Designing a minibinder against a DUF4442 domain-containing protein

The target is a DUF4442 domain-containing protein from Actinomycetes.

Target sequence: MAATVPMAATLSIEFLETTAEHAVARLPDRPAYHNHVGGPHAGAMFTLAETASGAVVLAAFADRLSQAVPLAVRAEIGYRKLAMGPVTATARLGRPAADVIAELDRGERPEFPVTVAIRREDGAVTGEMSIVWTLRPNG

Starting binder sequence: SSSSSAVVSPRFRRGLRALLRTYRRRFRRYKRRGDPRAFSAAFAQRANLQMMIAIMGPEDEAPARAELEAIEREVAQ

Modelled complex:
């Protein structure tokens, strides 16, 4: 089975902004993944948040990806205010990238959190994710 | 108006080039030996390459995508 990924492509997730410190991604408002009240299904919001977290991880550790594999370890998400219309996820590293890299360069398997806030167009937070990633060195 | 700091920095480009070289090496090893471990490793790196290319934005992604496709044509014979 092919890995991966274009779950982001399947949901038409747009990458709006990516730096080594944060990533912003948008889930457009599409009936195909609405829940029964016309907002985005919770699973689509989870995928949006995970995708934004993956973007910042790849950007922050770009020069280590030939030597280590980023893997999501665990995540939790809280659904807050009602989500309606398109939503935008902002992901930020929860530890300085330099500290994570130093651990990796010592031969360790670092873990680090990424925090994600999901907002609707008026700025209200509709969801929050905390997701832990690791960098597993290539064997 | 909402253009951010570009993720496409010299550091990011060096990382992308290194990952493309590693992907080519592992994909050739998979083709040569049929080794499931080489396949799994190449496959994970392909997913990372696709995401790295997607976050570069439209002006930078086309040459990177062409290089990934060229590697895959080379292996497909």
């Amino acid at each position: 089975m092919a890995a991966t990924v274009p779950m982001a492509a399947t949901l038409s997730i747009e990458f709006l902004e990516t730096t080594a410190e944060h990533a912003v991604a948008r889930l457009p408002d599409r009936p195909a993944y609405h829940n029964h009240v016309g907002g985005p299904h919770a699973g689509a919001m989870f995928t949006l948040a995970e995708t934004a977290s993956g973007a910042v991880v790849l950007a922050a550790f770009a020069d280590r990806l030939s030597q280590a594999v980023p893997l999501a370890v665990r995540a939790e998400i809280g659904y807050r205010k009602l989500a309606m219309g398109p939503v935008t996820a902002t992901a930020r590293l929860g530890r300085p990238a330099a500290d994570v890299i130093a651990e990796l360069d010592r031969g360790e398997r670092p873990e680090f959190p990424v925090t994600v806030a999901i907002r609707r167009e008026d700025g209200a937070v509709t969801g929050e994710m905390s997701i832990v990633w690791t960098l597993r060195p290539n064997g | 108006s909402s253009s951010s700091s570009a993720v496409v920095s010299p550091r990011f480009r060096r990382g992308l080039r290194a990952l493309l070289r590693t992907y080519r090496r592992r994909f050739r090893r998979y083709k040569r030996r049929g080794d499931p471990r080489a396949f799994s490793a190449a496959f994970a790196q392909r997913a990372n390459l696709q995401m790295m290319i997607a976050i570069m934005g439209p002006e930078d992604e086309a040459p990177a995508r062409a290089e990934l496709e060229a590697i895959e044509r080379e292996v497909a014979q």

Every structure and every effect on binding described here comes from computation, not experiment.

The first round makes the replacements N48I and M52S in the binder's second helix, and the modelled interaction gets much weaker. Originally both positions rest on the target's Leu58, with Met52 also covering Ala62 and Leu65. The binder shifts, Ile48 finds the target's Leu65, Val69 and Pro70, and Ser52 only grazes Leu58. A small polar serine is probably poor cover for this nonpolar patch, though the two effects cannot be separated here.

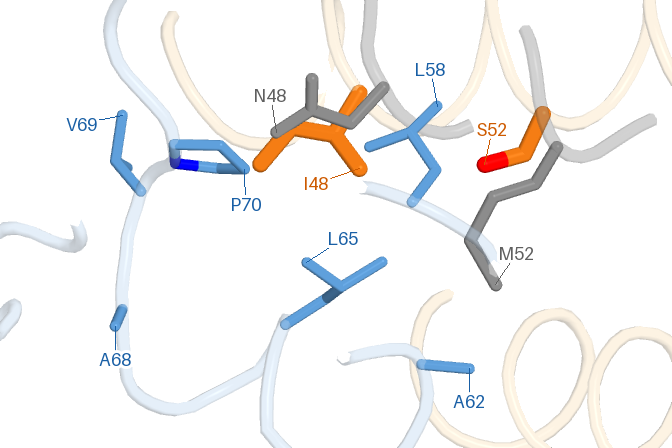
N48I and M52S near the target's Leu58, Leu65 and Pro70, with old side chains in gray, new ones in orange and target residues in blue. Only one of the repeated predictions is pictured each time, with dashes for its possible hydrogen bonds; a bond that most other predictions lack is treated as absent in the text.

Round two tries S2R and S4R, and predicted binding is essentially unchanged. Ser4, in the binder's opening loop, had touched the target's Glu17, but neither arginine makes a lasting contact, even with that acid as a possible partner. The starting design remains the parent sequence, the best design so far, on which each round builds.

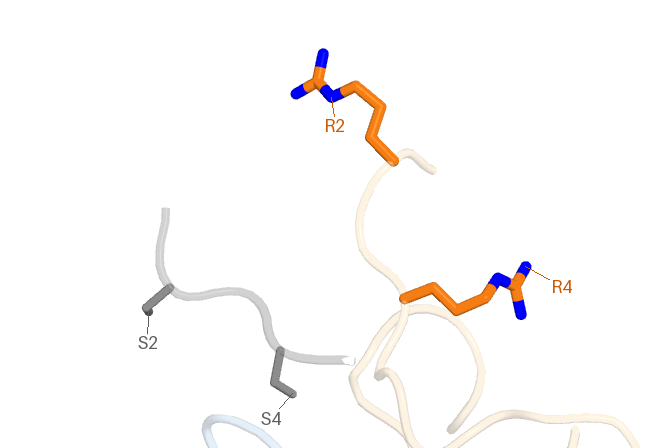
S2R and S4R, with the old binder laid onto the new pose and no target residue near enough to draw.

Next come R26Q and I55L, which bring a predicted loss. Gln26 gives up arginine's faint contact with the target's Asn138. Leu55 keeps isoleucine's partners on the target, Phe15 and Thr18, and adds Ala55, but the backbone hydrogen bond from binder Val7 to Thr18 disappears. Leucine's different branching may seat the helix a little differently.

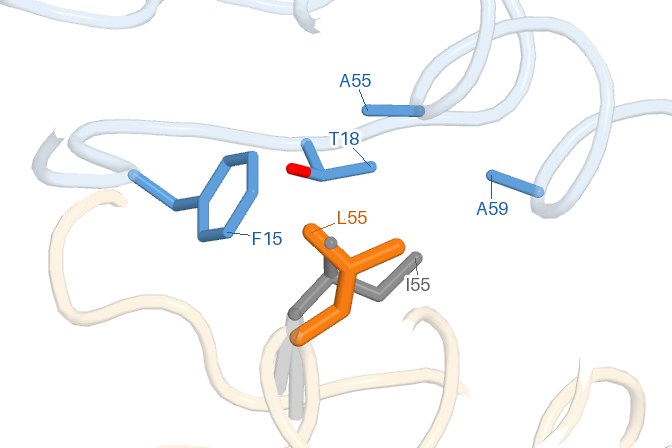
I55L beside the target's Phe15, Thr18, Ala55 and Ala59.

With A18K and M52D, the predicted loss is large. The model cannot place the binder with confidence, so there are no new contacts to read. Ala18 had only brushed the target's Ser66, whereas Met52 lay on Leu58, Ala62 and Leu65. The likelier culprit is aspartate, since burying a charge against nonpolar side chains is costly.

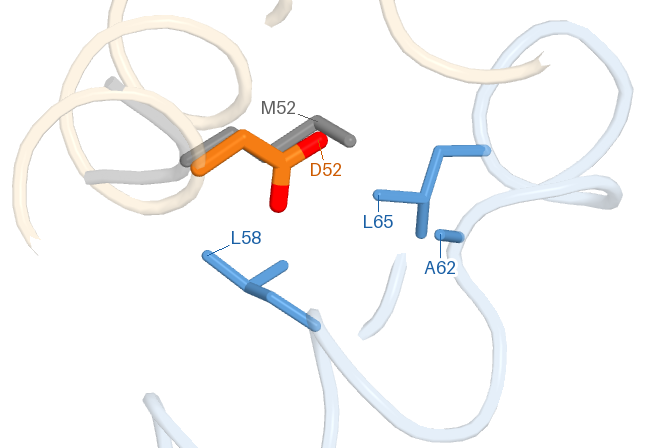
M52D, laid onto the earlier pose, by the target's Leu58, Ala62 and Leu65.

Round five puts F12L and G15R into the binder's first helix, and the modelled interaction weakens. Phe12 had sat on the target's Ala62. In a shifted pose, Leu12 lies against Thr18 and Ala59, while Arg15 presses on Ala62 and Asp63, which glycine hardly reached. Binder Arg11 loses its hydrogen bond to the target's Ala60 backbone, so the added bulk may be displacing its neighbors.

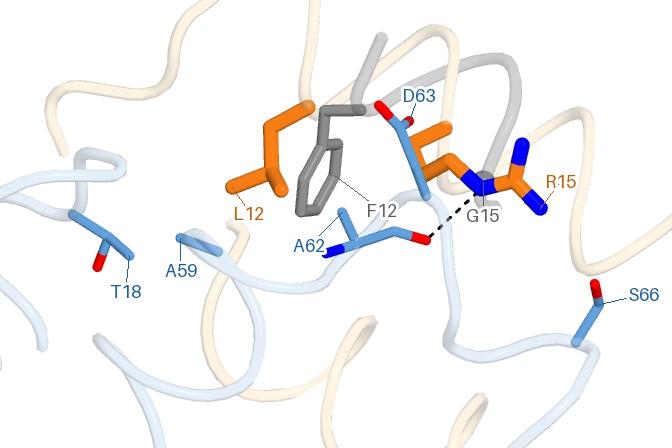
F12L and G15R with the target's Thr18, Ala59, Ala62 and Asp63.

R11F and M51Q together produce a large predicted loss. Arg11 had formed a salt bridge with the target's Asp63 and hydrogen bonds to the backbone of Ala59 and Ala60. Phenylalanine can do neither, and simply leans on Ala62 and Asp63 as the binder moves. Gln51 touches the target's Val5 and Leu58 but loses methionine's contact with Phe15. Each replacement plausibly hurts, one removing a polar anchor and the other putting an amide on an oily surface.

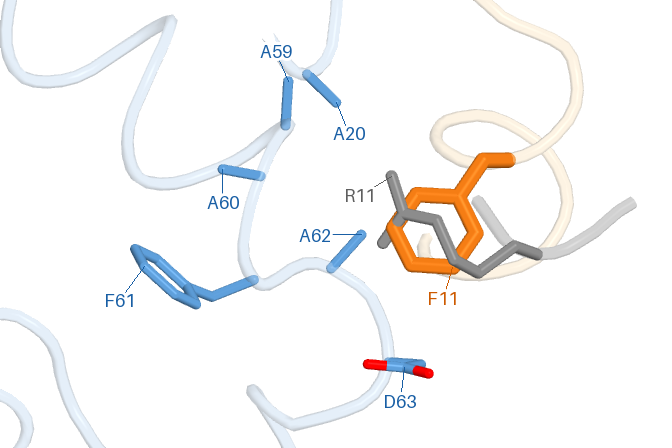
R11F near the target's Ala59, Ala60, Ala62 and Asp63.

Round seven pairs F43E with N48I, and the modelled interaction gets stronger. Glu43 abandons phenylalanine's contact with the target's Ala2. Ile48 trades asparagine's contact with Leu58 for Leu65 and Pro70, nonpolar partners that suit it. Binder Thr22 also settles on the target's Ser66, while Val7 lets go of Thr18. Isoleucine looks the likelier contributor, although it is not tested alone, and its presence here points to M52S as the trouble in round one. Both replacements enter the parent sequence.

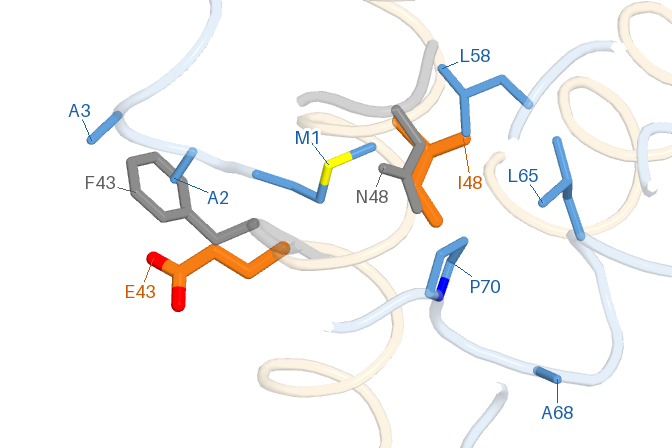
F43E and N48I with the target's Ala2, Leu58, Leu65 and Pro70.

On this new parent sequence, F12V and G15A give a predicted loss. Val12 touches the target's Ala59, as Phe12 now does, and Ala15 sits more firmly on Ala62 than glycine did. The binder even gains hydrogen bonds to the target's backbone elsewhere, so the contacts do not explain the result.

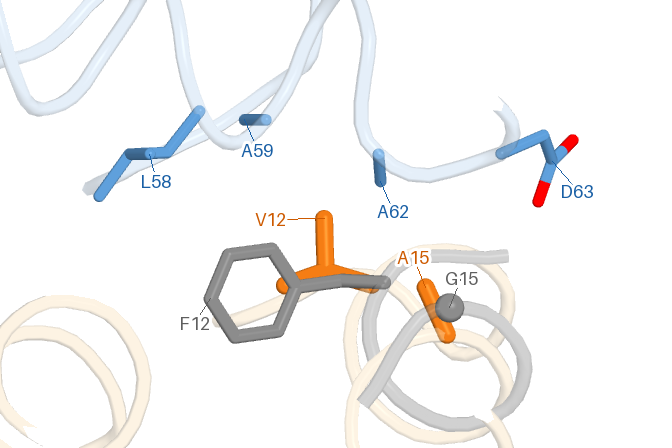
F12V and G15A beside the target's Leu58, Ala59 and Ala62.

Round nine introduces R26H and I48Y, and predicted binding gets weaker. His26 loses arginine's light touch on the target's Ser66 and Asn138. Tyr48 keeps Pro70, hydrogen bonds to its backbone and reaches Met1, Leu58 and Val69, but leaves Leu65. A wider reach need not be a better fit, and compact isoleucine may suit this spot better than a ring.

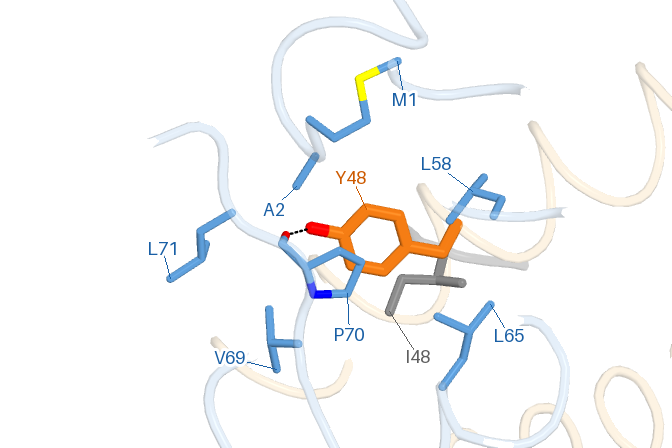
I48Y among the target's Met1, Leu58, Leu65, Val69 and Pro70.

A predicted loss follows A47F and Q50E, both in the binder's second helix. Ala47 had nestled against the target's Ala2, and Gln50 had skimmed Val5. Neither new side chain holds a contact, which suggests that the ring cannot use the space where a methyl group fitted.

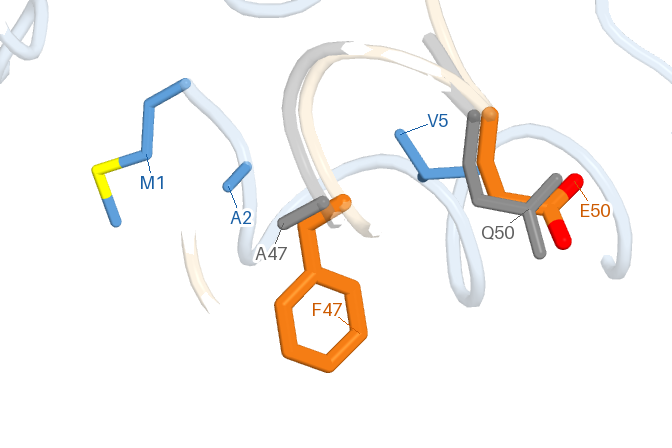
A47F and Q50E near the target's Met1, Ala2 and Val5.

When S4D is combined with I48Y, the modelled interaction gets far weaker. Position 4 is out of contact before and after. Tyr48 again exchanges the target's Leu65 for Met1, Leu58, Val69 and a hydrogen bond to Pro70, and this time binder Leu19 and Thr22 both come off Ser66. Tyrosine is common to two losses, which strengthens the case against it without isolating it.

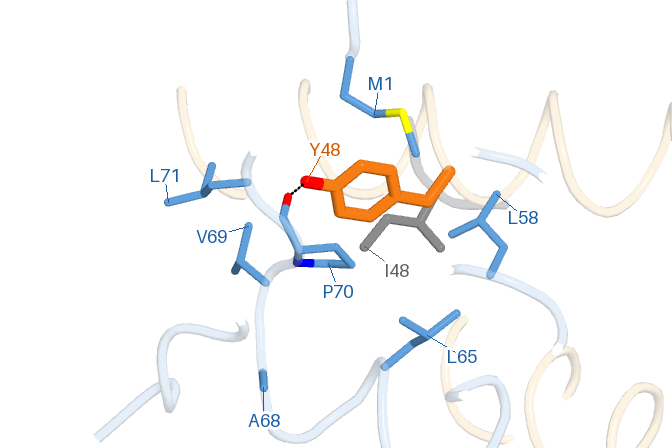
I48Y with the target's Met1, Leu58, Leu65, Val69 and Pro70.

Round twelve tests M52F and A54T, and the result is a large predicted loss. Phe52 covers the target's Leu58, Ala62 and Leu65, where methionine in the parent sequence touches only Leu65. Thr54 makes fuller contact with the target's Phe15 than alanine did. The added contacts do not account for the loss, though a rigid ring might crowd the interface and threonine is less comfortable in a helix.

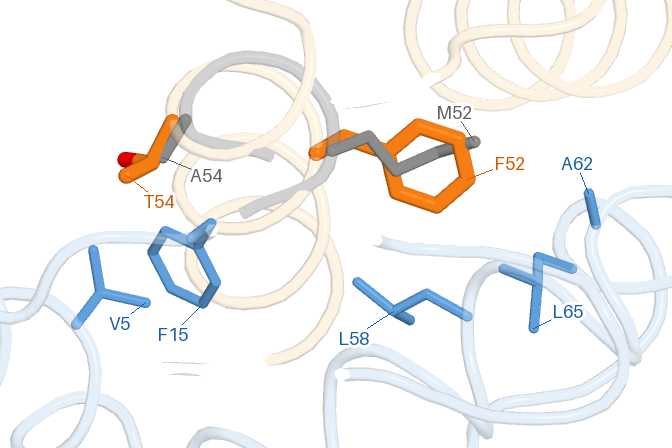
M52F and A54T against the target's Phe15, Leu58, Ala62 and Leu65.

F12T with A54R also weakens the modelled interaction sharply. No reliable binding arrangement emerges. Threonine removes the ring that lay on the target's Ala59, and arginine puts a long, charged side chain where alanine just reached the target's Phe15. Either could be responsible, but both larger residues tried at binder position 54 accompany large losses.

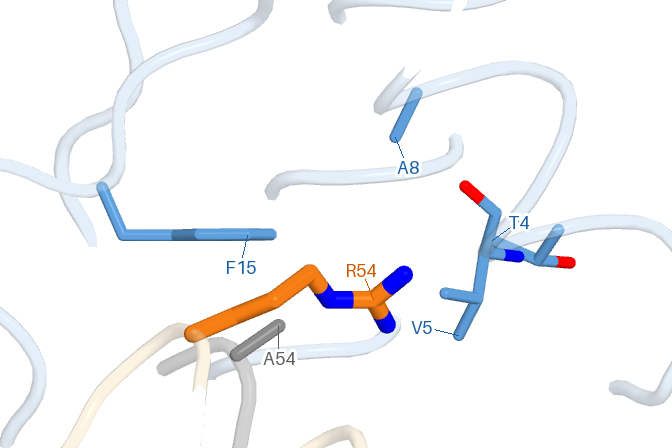
A54R, laid onto the earlier pose, near the target's Thr4, Val5, Ala8 and Phe15.

Round fourteen makes L19N and R26L in the first helix, for a predicted loss. Leu19 had lain against the target's Leu65 and Ser66, which the polar asparagine scarcely meets, and neighboring Thr22 loses Ser66 too. Leu26 makes no lasting contact. Poorer nonpolar cover of Leu65 is a reasonable explanation, although every round that removes Arg26 also fares worse.

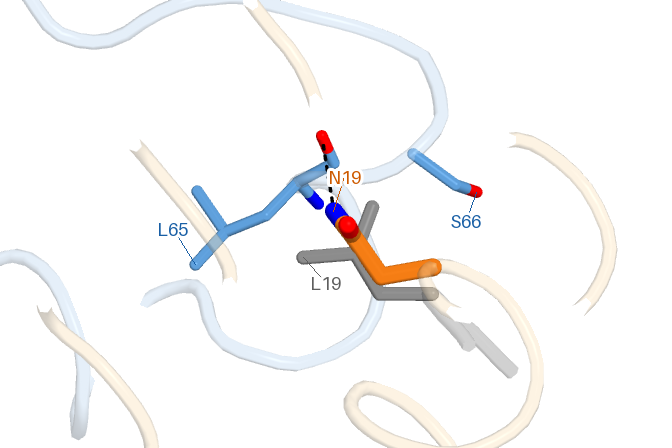
L19N beside the target's Leu65 and Ser66.

After F12M and A18I, the modelled interaction is weaker. Met12 keeps the target's Ala59 and adds Leu58, while Ile18 stays as marginal to Ser66 as alanine was. Binder Arg14 even gains a salt bridge with the target's Asp63. The contacts offer no clear cause, but leucine, valine, threonine and methionine at position 12 have all appeared in losing designs, hinting that the aromatic ring matters.

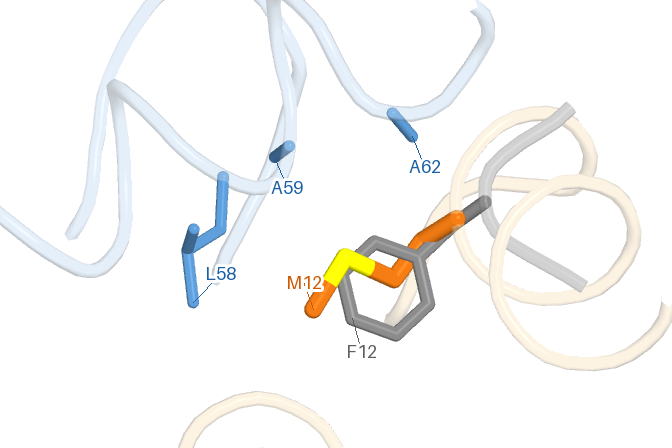
F12M near the target's Leu58, Ala59 and Ala62.

Round sixteen combines G15R and L19E, and the predicted loss is large. Where glycine barely reached the target's Ala62, Arg15 hydrogen bonds to its backbone and forms a salt bridge with Asp63. Glu19 keeps leucine's partners and adds a hydrogen bond to the Ser66 backbone. Yet the binder shifts, pulling Thr22 off Ser66 and Ile48 off Pro70. The new polar bonds may not repay that movement, or the cost of holding a charge against the target's Leu65.

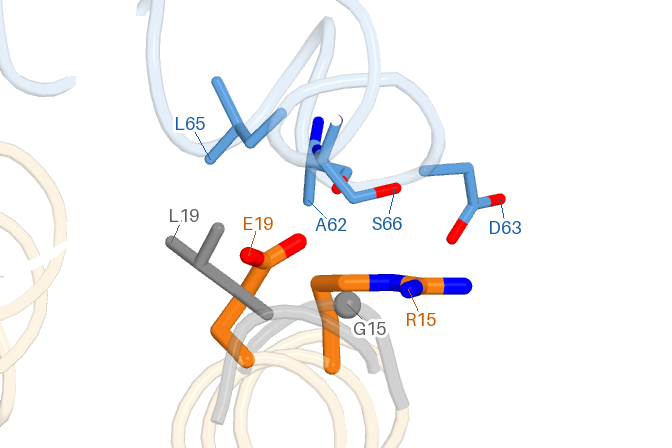
G15R and L19E with the target's Ala62, Asp63, Leu65 and Ser66.

Round seventeen tries L16F and M51F, and the outcome is a predicted gain. Binder position 16 has no lasting target contact with either side chain. Met51 already occupied a largely nonpolar pocket formed by the target's Val5, Phe15, Thr51, Gly54, Ala55 and Leu58. Phe51 keeps all of these and extends to Met1 and Thr4. Fuller filling of the pocket is the likely reason, consistent with glutamine's poor showing here, though Phe16 could contribute indirectly. Both replacements are kept.

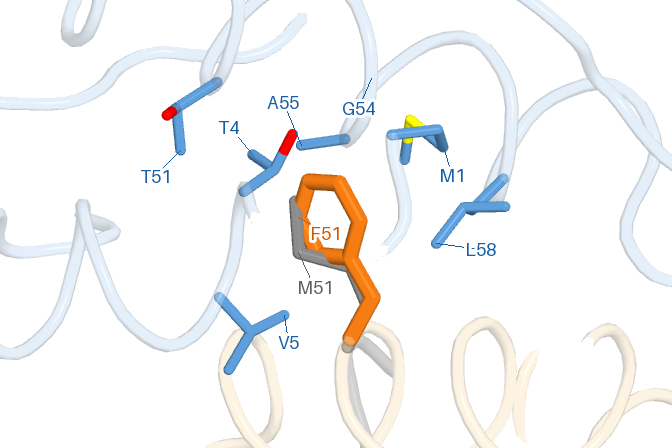
M51F among the target's Met1, Thr4, Val5, Thr51, Gly54, Ala55 and Leu58.

This is the best design overall. It carries L16F, F43E, N48I and M51F, its modelled interaction is stronger than the starting design's, and its interface is predicted with confidence.

Final binder sequence: SSSSSAVVSPRFRRGFRALLRTYRRRFRRYKRRGDPRAFSAAEAQRAILQFMIAIMGPEDEAPARAELEAIEREVAQ

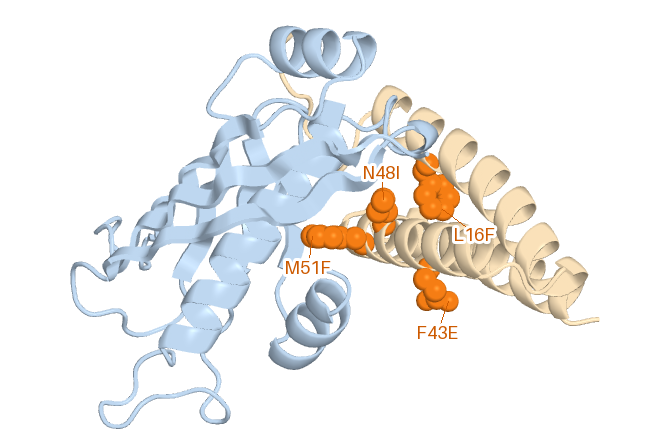
The whole final complex, with the target in pale blue, the binder in pale orange and the side chains that differ from the start as orange spheres.

For this target, the predictions favor well-fitted nonpolar side chains along the binder's second helix. That means phenylalanine at position 51 in the pocket by the target's Phe15 and Leu58, isoleucine at 48 against Leu65, Val69 and Pro70, flexible methionine at 52 on Leu65, and isoleucine at 55 over Phe15 and Thr18. In the first helix, they favor Phe12 on the target's Leu58 and Ala59, and Leu19 on Leu65 and Ser66. Binder Arg11 supplies a polar anchor to the target's Asp63 and the Ala60 backbone, and Val7 pairs its backbone with Thr18.

Because replacements always came in pairs, the cautions are inferences too. The predictions favor keeping binder positions 15, 47 and 54 small and leaving Arg26 in place, while avoiding polar or charged side chains at 19, 51 and 52 and aromatic rings at 48 and 52. Extra contacts or hydrogen bonds alone often fail to bring a predicted gain.